The target was a ShTK domain protein from Metastrongylidae.

Target sequence: MSGSRFEIAPVTTTTPTTTTTATPCVDRVNPRTGVSDCPNRANLCNDRLYFTLMTQQCPKTCNRCPGTPGATQAPPSTPRCQDLVSPTTGVSDCPRMSSFCRNTLYSTLMRQQCPRTCGYCT

Starting minibinder: DIERELIRYRRILEDIESAGLEVLREDISKSFRALENAENAPESEKEIYYTLLFMMLEQLTLSFYANQ

This is the structural model for those sequences.
């Protein structure tokens, strides 16, 4: 008599359809609309003001995924005692702006961007 | 051309302000004051004030899109 012995072949069945995993290198979708704005903003990829934002939000559109030859990653998490460097120029502007470290308007910016120049760390 | 960039930055800042995000109100106000400083700076100082404005706007745009 045949056994009605079933065989449990799969140990786990995640959904058989593999959806796109959340890889770090995808264009961010606008959470309000559910679609990416990146193609409409591709002209901003090299804009001095938007360079960091576009690298973070639109790395695929701007061709800046990690592992792309010549791609610039999003700014790394900065160790606490480093002046930030412009990703578009490659140099720090902090030394030229040391007189603004205590200016009330700029002091928060200078603490965040230029902590070494302003003497918040050594 | 710094003057063209200041005109563009003013429009960007006005667009950000128009979104009405209360969490950014102080940062937007500071950015407008930095913009005015750069617009009014003498030519010998204009690049420095422009650089301060640029750094401030870069942070503002990051915050703005994080809040959308």
């Amino acid at each position: 008599m045949s056994g009605s012995r079933f065989e449990i072949a799969p140990v786990t069945t995640t959904t058989p359809t593999t959806t796109t995993t959340a890889t770090p290198c995808v264009d961010r979708v606008n959470p309000r609309t559910g679609v990416s704005d990146c193609p409409n903003r591709a002209n901003l990829c090299n804009d001095r003001l938007y360079f960091t934002l576009m690298t973070q939000q639109c790395p695929k559109t701007c061709n800046r995924c990690p592992g792309t030859p010549g791609a610039t990653q999003a700014p790394p998490s900065t160790p606490r005692c480093q002046d930030l460097v412009s990703p578009t120029t490659g140099v720090s502007d902090c030394p030229r702006m040391s007189s603004f470290c205590r200016n009330t308007l700029y002091s928060t910016l200078m603490r965040q961007q230029c902590p070494r120049t302003c003497g918040y760390c050594t | 051309d710094i003057e063209r960039e200041l005109i563009r930055y003013r429009r960007i800042l006005e667009d950000i302000e128009s979104a009405g995000l209360e969490v950014l109100r102080e940062d937007i106000s500071k950015s407008f004051r930095a913009l005015e400083n750069a617009e009014n700076a003498p030519e010998s100082e204009k690049e420095i004030y422009y650089t301060l404005l640029f750094m401030m706007l870069e942070q503002l745009t990051l915050s703005f899109y994080a809040n959308q």

Nothing was measured in the lab: the structures were computed, and each effect was judged from the predicted interface.

## Variant 1: Y65T

Y65T was predicted to be detrimental to binding relative to the starting design, the first template. Tyr65, near the end of the binder's third helix, had rested against target Arg41 and Leu53. Threonine kept Leu53 and met target Val11 and Gln57, but binder Thr61 lost target Tyr50. The small polar side chain probably could not replace the broad face of a ring.

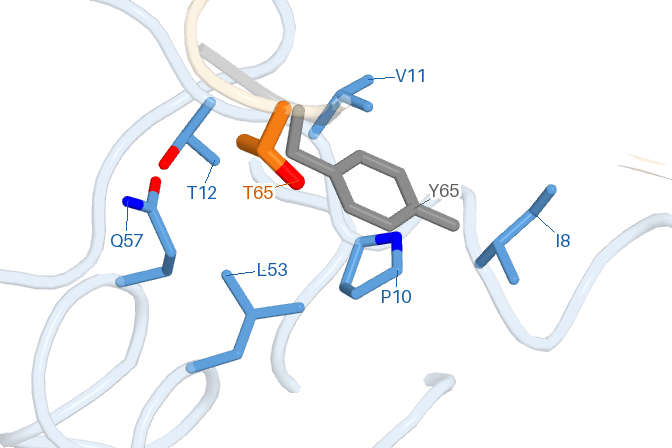
Y65T near target Val11, Leu53 and Gln57, with the old binder laid onto the new pose, the old side chain gray, the new one orange and target residues blue. Dashes in these pictures mark polar contacts in a single prediction; some don't hold up in repeat predictions, and the text doesn't count them.

## Variant 2: M56E

M56E weakened the predicted affinity. Met56, midway along the binder's third helix, had lain against target Tyr106 and Leu109, whereas glutamate only grazed those two and Leu105. Binder Tyr65 also lost target Arg41. A carboxylate is costly to strip of water, and this hydrophobic patch presumably offered little in return.

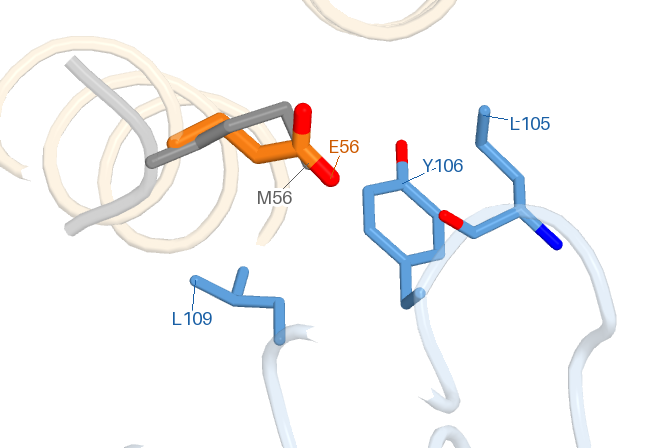
M56E beside target Leu105, Tyr106 and Leu109.

## Variant 3: Y50R

With Y50R, the binder was expected to grip the target far worse. Tyr50 of the binder's third helix had only brushed target Arg48, and the variant could not be placed reliably. Repulsion between the two arginines is conceivable, as is a disturbance of the binder's own fold, but so slight a contact did not explain the loss.

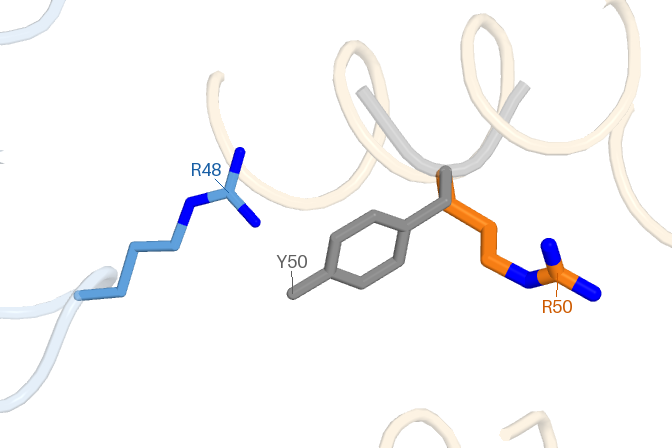
Y50R near target Arg48, with the variant laid onto the template's pose.

## Variant 4: N37M

When the binder carried N37M, its computed affinity held about steady. Asn37, on the binder's second helix, had formed a hydrogen bond to target Tyr106, while methionine made only glancing contact with Leu105 and Tyr106. That bond therefore seemed dispensable. With nothing gained, the mutation was not kept.

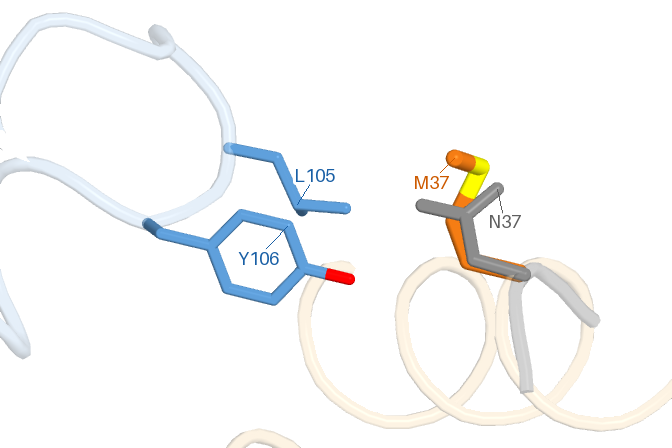
N37M beside target Leu105 and Tyr106.

## Variant 5: L52M

The L52M variant showed reduced binding in the prediction. Leu52, on the binder's third helix, had nestled among target Met97, Phe100 and Tyr106. Methionine retained these and reached Met110 as well, but binder Thr51 lost target Met97. The branched, less flexible leucine may simply have fitted this pocket better, despite its shorter reach.

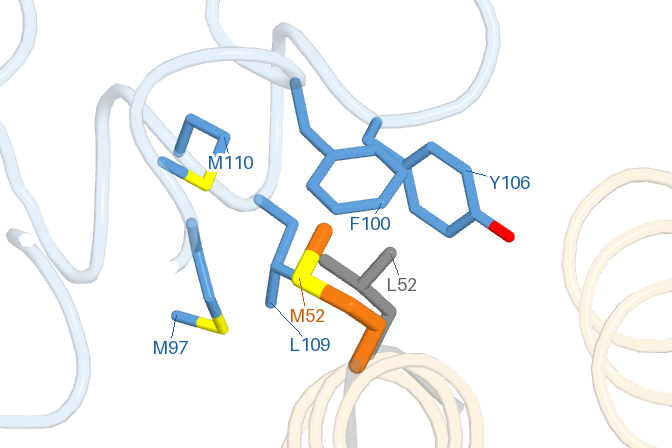
L52M among target Met97, Phe100, Tyr106, Leu109 and Met110.

## Variant 6: L62R

L62R amounted to no real change from the template in predicted binding. Arginine lay against target Thr52 and Leu53 as the third-helix leucine had, plausibly using the aliphatic stretch of its side chain. Binder Gln59 gained a hydrogen bond to target Gln112, while binder Tyr65 lost target Arg41. The template kept its leucine.

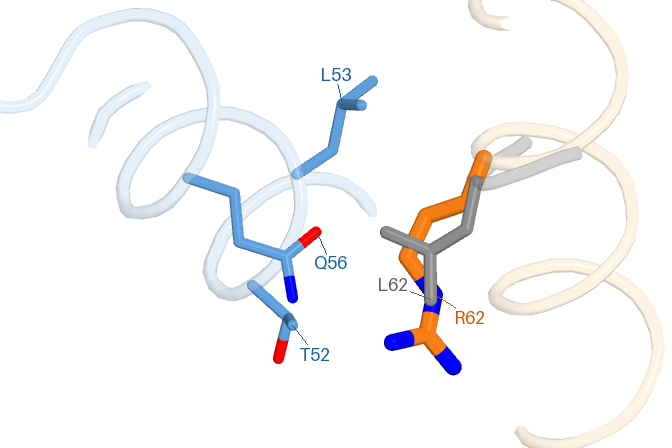
L62R beside target Thr52, Leu53 and Gln56.

## Variant 7: M56A

M56A was modelled as detrimental to binding relative to the template. Alanine gave up the methionine's contact with target Tyr106 and scarcely reached Leu109, and binder Tyr65 again parted from target Arg41. Since both a charged and a small replacement fared worse, position 56 appeared to need hydrophobic bulk.

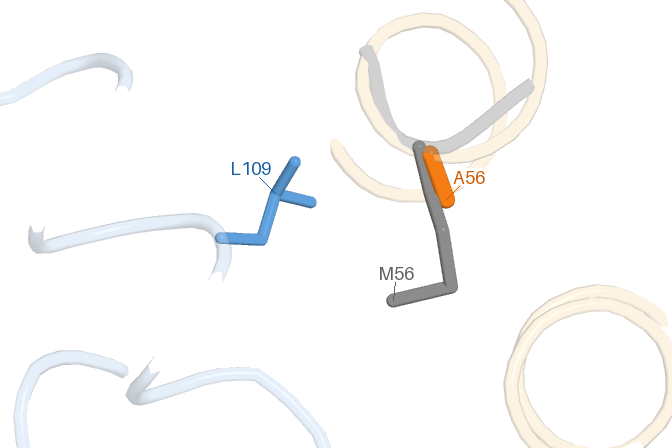
M56A near target Leu109, with the old binder laid onto the new pose.

## Variant 8: L52E/M56F/L62F

L52E/M56F/L62F greatly weakened the predicted affinity, and no dependable pose emerged. In the template, binder Leu52 and Met56 had together covered target Met97, Phe100, Tyr106 and Leu109, while binder Leu62 had met target Thr52 and Leu53. Placing a charge in the hydrophobic pocket was an obvious suspect, though either new ring might also have crowded the interface.

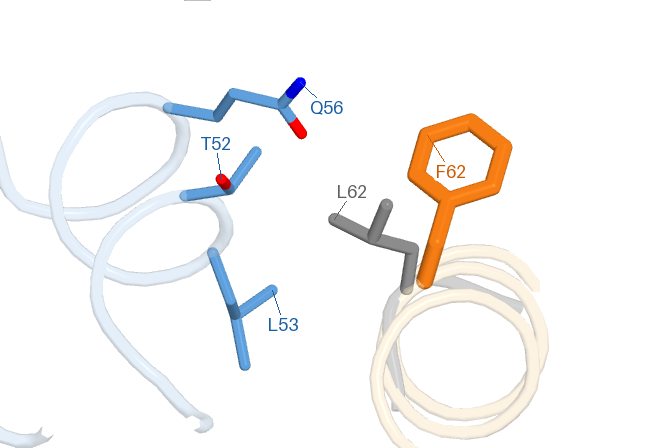
L62F near target Thr52, Leu53 and Gln56, with the variant laid onto the template's pose.

## Variant 9: R8Q/N37G/L52F

With R8Q/N37G/L52F, the binder was predicted to hold the target far less well. Its placement was too uncertain to read new contacts. The mutations removed the first-helix arginine that had paired with target Asp47, put a helix-weakening glycine where asparagine had bonded to target Tyr106, and enlarged the side chain facing target Met97 and Phe100. Their effects could not be separated.

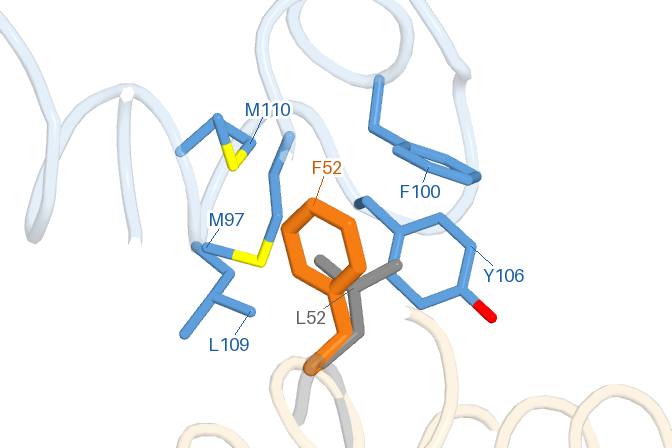
L52F among target Met97, Phe100, Tyr106, Leu109 and Met110, with the variant laid onto the template's pose.

## Variant 10: F54D/L57V/Q59L

Once the binder carried F54D/L57V/Q59L, its expected affinity fell steeply, with no trustworthy pose to inspect. On the third helix, Phe54 had leaned on target Arg48 and Leu49, binder Leu57 had shared Leu49, and binder Gln59 had skimmed target Leu109, Gln112 and Gln113. An acid and a shorter side chain may have spoiled the hydrophobic cover over Leu49, but none of these mutations was tested alone.

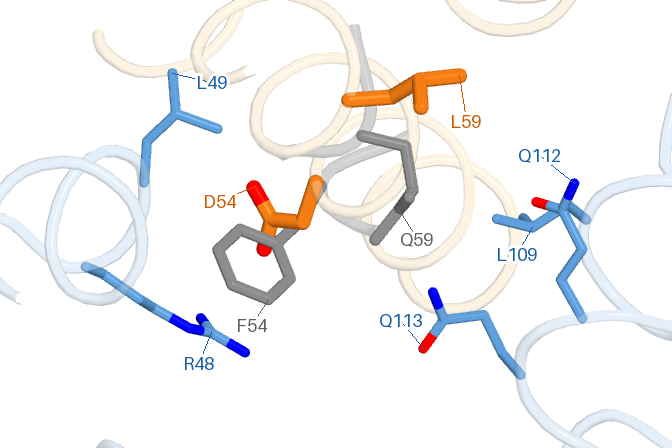
F54D and Q59L near target Arg48, Leu49, Leu109, Gln112 and Gln113, with the variant laid onto the template's pose.

## Variant 11: E58Q

The E58Q variant showed essentially unchanged predicted binding and was not kept. Glu58, on the binder's third helix, had made a hydrogen bond to target Thr52, whereas glutamine lay only loosely against Arg48, Leu49 and Thr52. Neither the bond nor the charge seemed to matter much in this template.

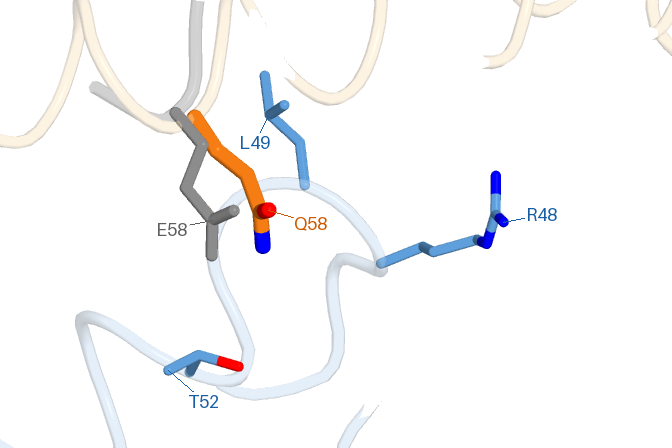
E58Q beside target Arg48, Leu49 and Thr52.

## Variant 12: Y9R/E47Q/E58W

Y9R/E47Q/E58W was a large regression from the template in computed binding, and the variant found no convincing position on the target. Binder Tyr9, on the first helix, had covered target Leu49. On the third, Glu47 had formed a salt bridge with target Arg96, and binder Glu58 had bonded to target Thr52. A charge beside Leu49, the lost ion pair or the bulk of tryptophan could each have contributed.

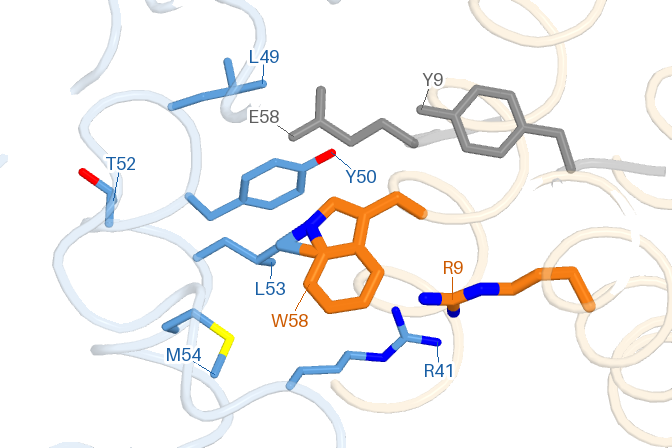
E58W and Y9R with target Arg41, Leu49, Tyr50, Thr52 and Leu53.

## Variant 13: T61L

T61L was predicted to benefit binding relative to the template, which was still the starting design. On the third helix, leucine contacted target Leu49 and Tyr50 just as threonine had, while binder Ile12 lost Leu49. As no new partner appeared, the gain probably came from a larger, wholly nonpolar side chain matching that surface better, perhaps helped by leucine's preference for helices. This variant became the template.

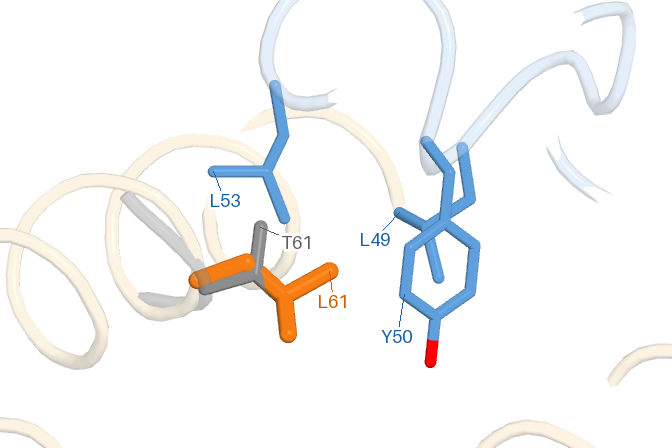
T61L beside target Leu49, Tyr50 and Leu53.

## Variant 14: R8L/A34G/L61I

R8L/A34G/L61I weakened the modelled affinity compared with the new template. Binder Leu8 made no lasting contact where arginine had paired with target Asp47. On the second helix, Ala34 had sat against target Tyr106, which glycine hardly reached. Binder Ile61 kept target Leu49 and Tyr50. Farther along, binder Phe64 gained target Phe6, while binder Tyr65 lost its packing and a hydrogen bond with target Arg41. The lost contacts suggested a cause, but isoleucine's different shape could not be excluded.

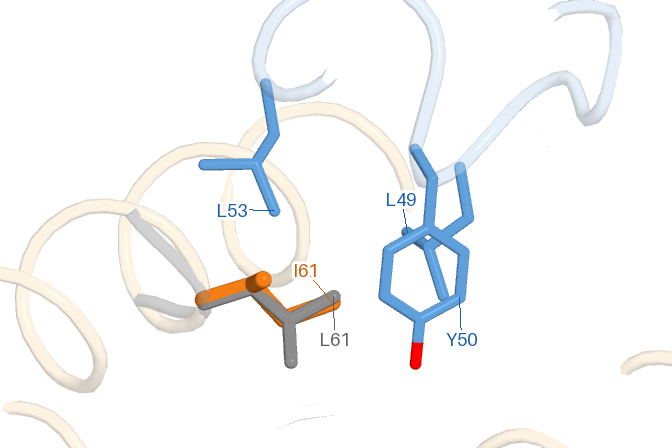
L61I near target Leu49, Tyr50 and Leu53, with the old binder laid onto the new pose.

## Variant 15: L61E

With L61E, the binder's predicted grip was far worse. The pose shifted, and glutamate left target Leu49 and Tyr50 for Arg5. Binder Leu62 picked up target Tyr50, but the first helix's Arg8, Tyr9 and Ile12 lost target Asp47, Leu49 and Tyr50, respectively. Taken with T61L, this suggested that the patch favored a nonpolar partner and would not readily bury a charge.

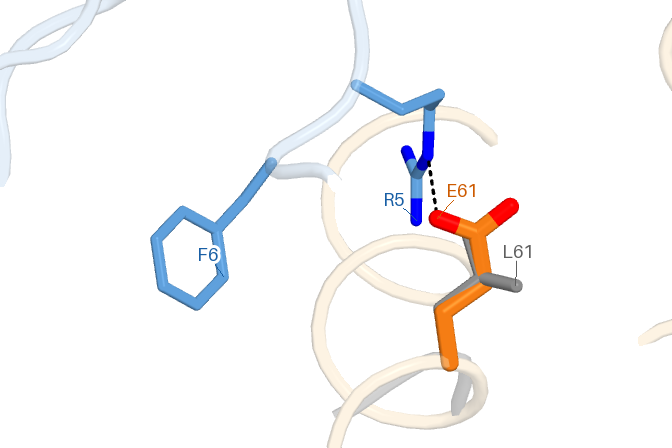
L61E near target Arg5 and Phe6, with the old binder laid onto the new pose.

## Variant 16: R8P/Q59A/Y65L

When the binder carried R8P/Q59A/Y65L, its computed affinity dropped sharply. Proline removed the salt bridge to target Asp47 and may have strained the first helix, while alanine gave up only a faint contact with target Gln113. Binder Leu65 touched target Ile8, Leu53 and Gln57 but no longer Arg41. Elsewhere, binder Glu47 gained packing against target Arg96, and binder Leu62 lost target Leu53. The proline and the missing ring were both plausible causes.

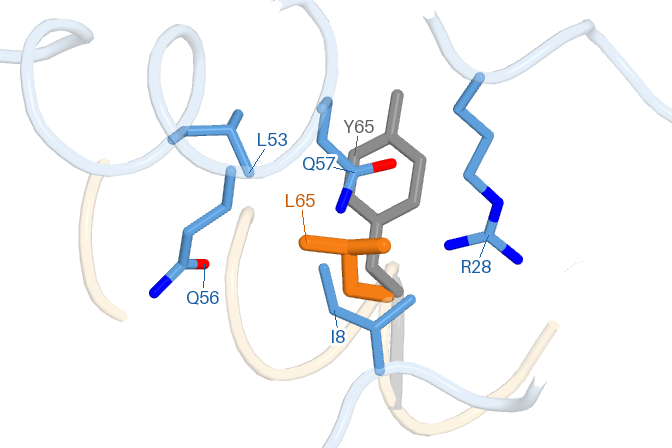
Y65L near target Ile8, Leu53 and Gln57, with the old binder laid onto the new pose.

## Variant 17: L62I

The L62I variant showed about the same predicted binding as the template. Isoleucine kept target Leu53 and let go of Thr52. Arginine had also been tolerated here, so position 62 seemed fairly permissive. The T61L design remained the template.

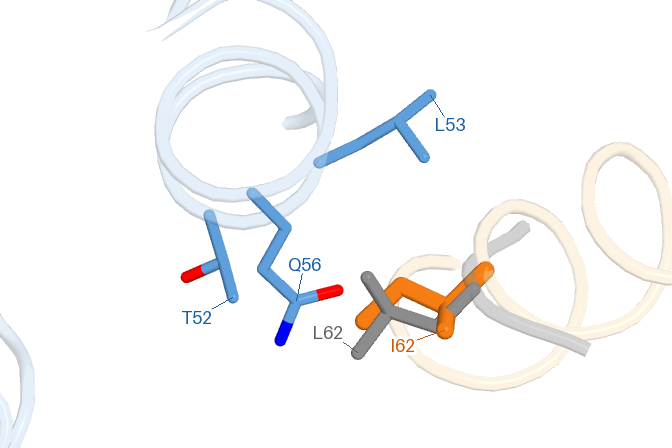
L62I beside target Thr52, Leu53 and Gln56.

## Variant 18: N37K/F54S/Y65F

N37K/F54S/Y65F was a predicted improvement on the template, and all three mutations were kept. Binder Lys37 gave up the hydrogen bond to target Tyr106. Binder Ser54 retained target Arg48 but lost Leu49, and binder Phe65 exchanged target Arg41 for Phe6 while staying on Leu53. In addition, binder Glu58 gained a salt bridge with target Arg48, and binder Ile48 settled against target Arg96 and Met97.

The small serine may have made room for that salt bridge, and phenylalanine preserved a ring at position 65, but no single mutation could be credited. The result also suggested that losing the Phe54 ring was not enough to explain variant 10.

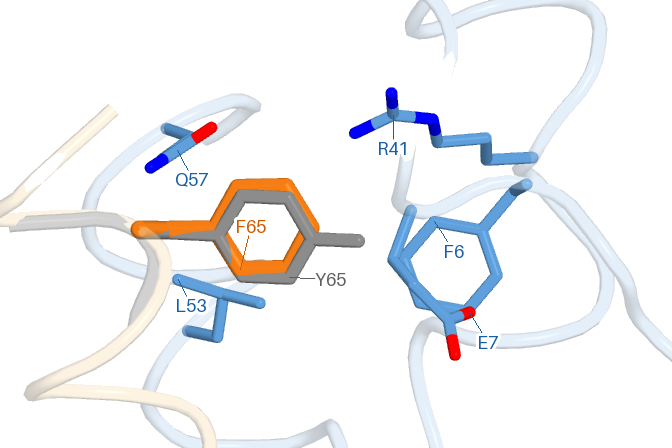
Y65F near target Phe6, Arg41 and Leu53, with the old binder laid onto the new pose.

## The resulting design

The best design combined T61L with N37K/F54S/Y65F. It was predicted to bind far better than the start, with a confidently modelled interface.

Final sequence: DIERELIRYRRILEDIESAGLEVLREDISKSFRALEKAENAPESEKEIYYTLLSMMLEQLLLSFFANQ

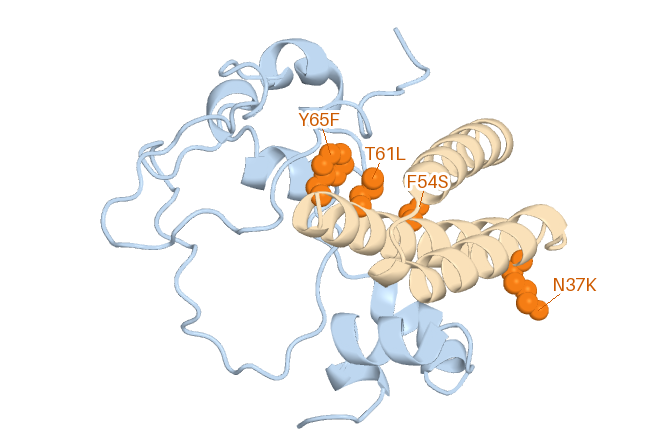
The whole final complex, with the target pale blue, the binder pale orange and the side chains that differ from the start as orange spheres.

## What this target wants from a binder

The predictions favored a third helix that covered two hydrophobic patches. At the first, formed by target Met97, Phe100, Tyr106 and Leu109, they preferred leucine to methionine at binder position 52, and methionine to a small or acidic residue at 56. Binder Ile48, Tyr49 and Met55 completed that cover but were never varied. At the second, formed by target Leu49, Tyr50 and Leu53, leucine at binder position 61 gave the only gain traceable to one mutation. An aromatic ring at 65 also seemed preferred, although its hydroxyl and its contact with target Arg41 were dispensable.

Salt bridges from binder Arg8, Glu47 and Glu58 to target Asp47, Arg96 and Arg48, respectively, accompanied this packing. Every variant that replaced Arg8 or Glu47 fared worse, though always with other mutations present, so keeping them is only a precaution. Binder positions 37, 58 and 62 tolerated the single substitutions tried, and 54 accepted serine in combination.

The predictions argued against acids facing the hydrophobic patches, particularly at binder positions 56 and 61, and against small side chains at 56 or 65. They also strongly disfavored arginine in place of binder Tyr50, even though that tyrosine hardly touched the target.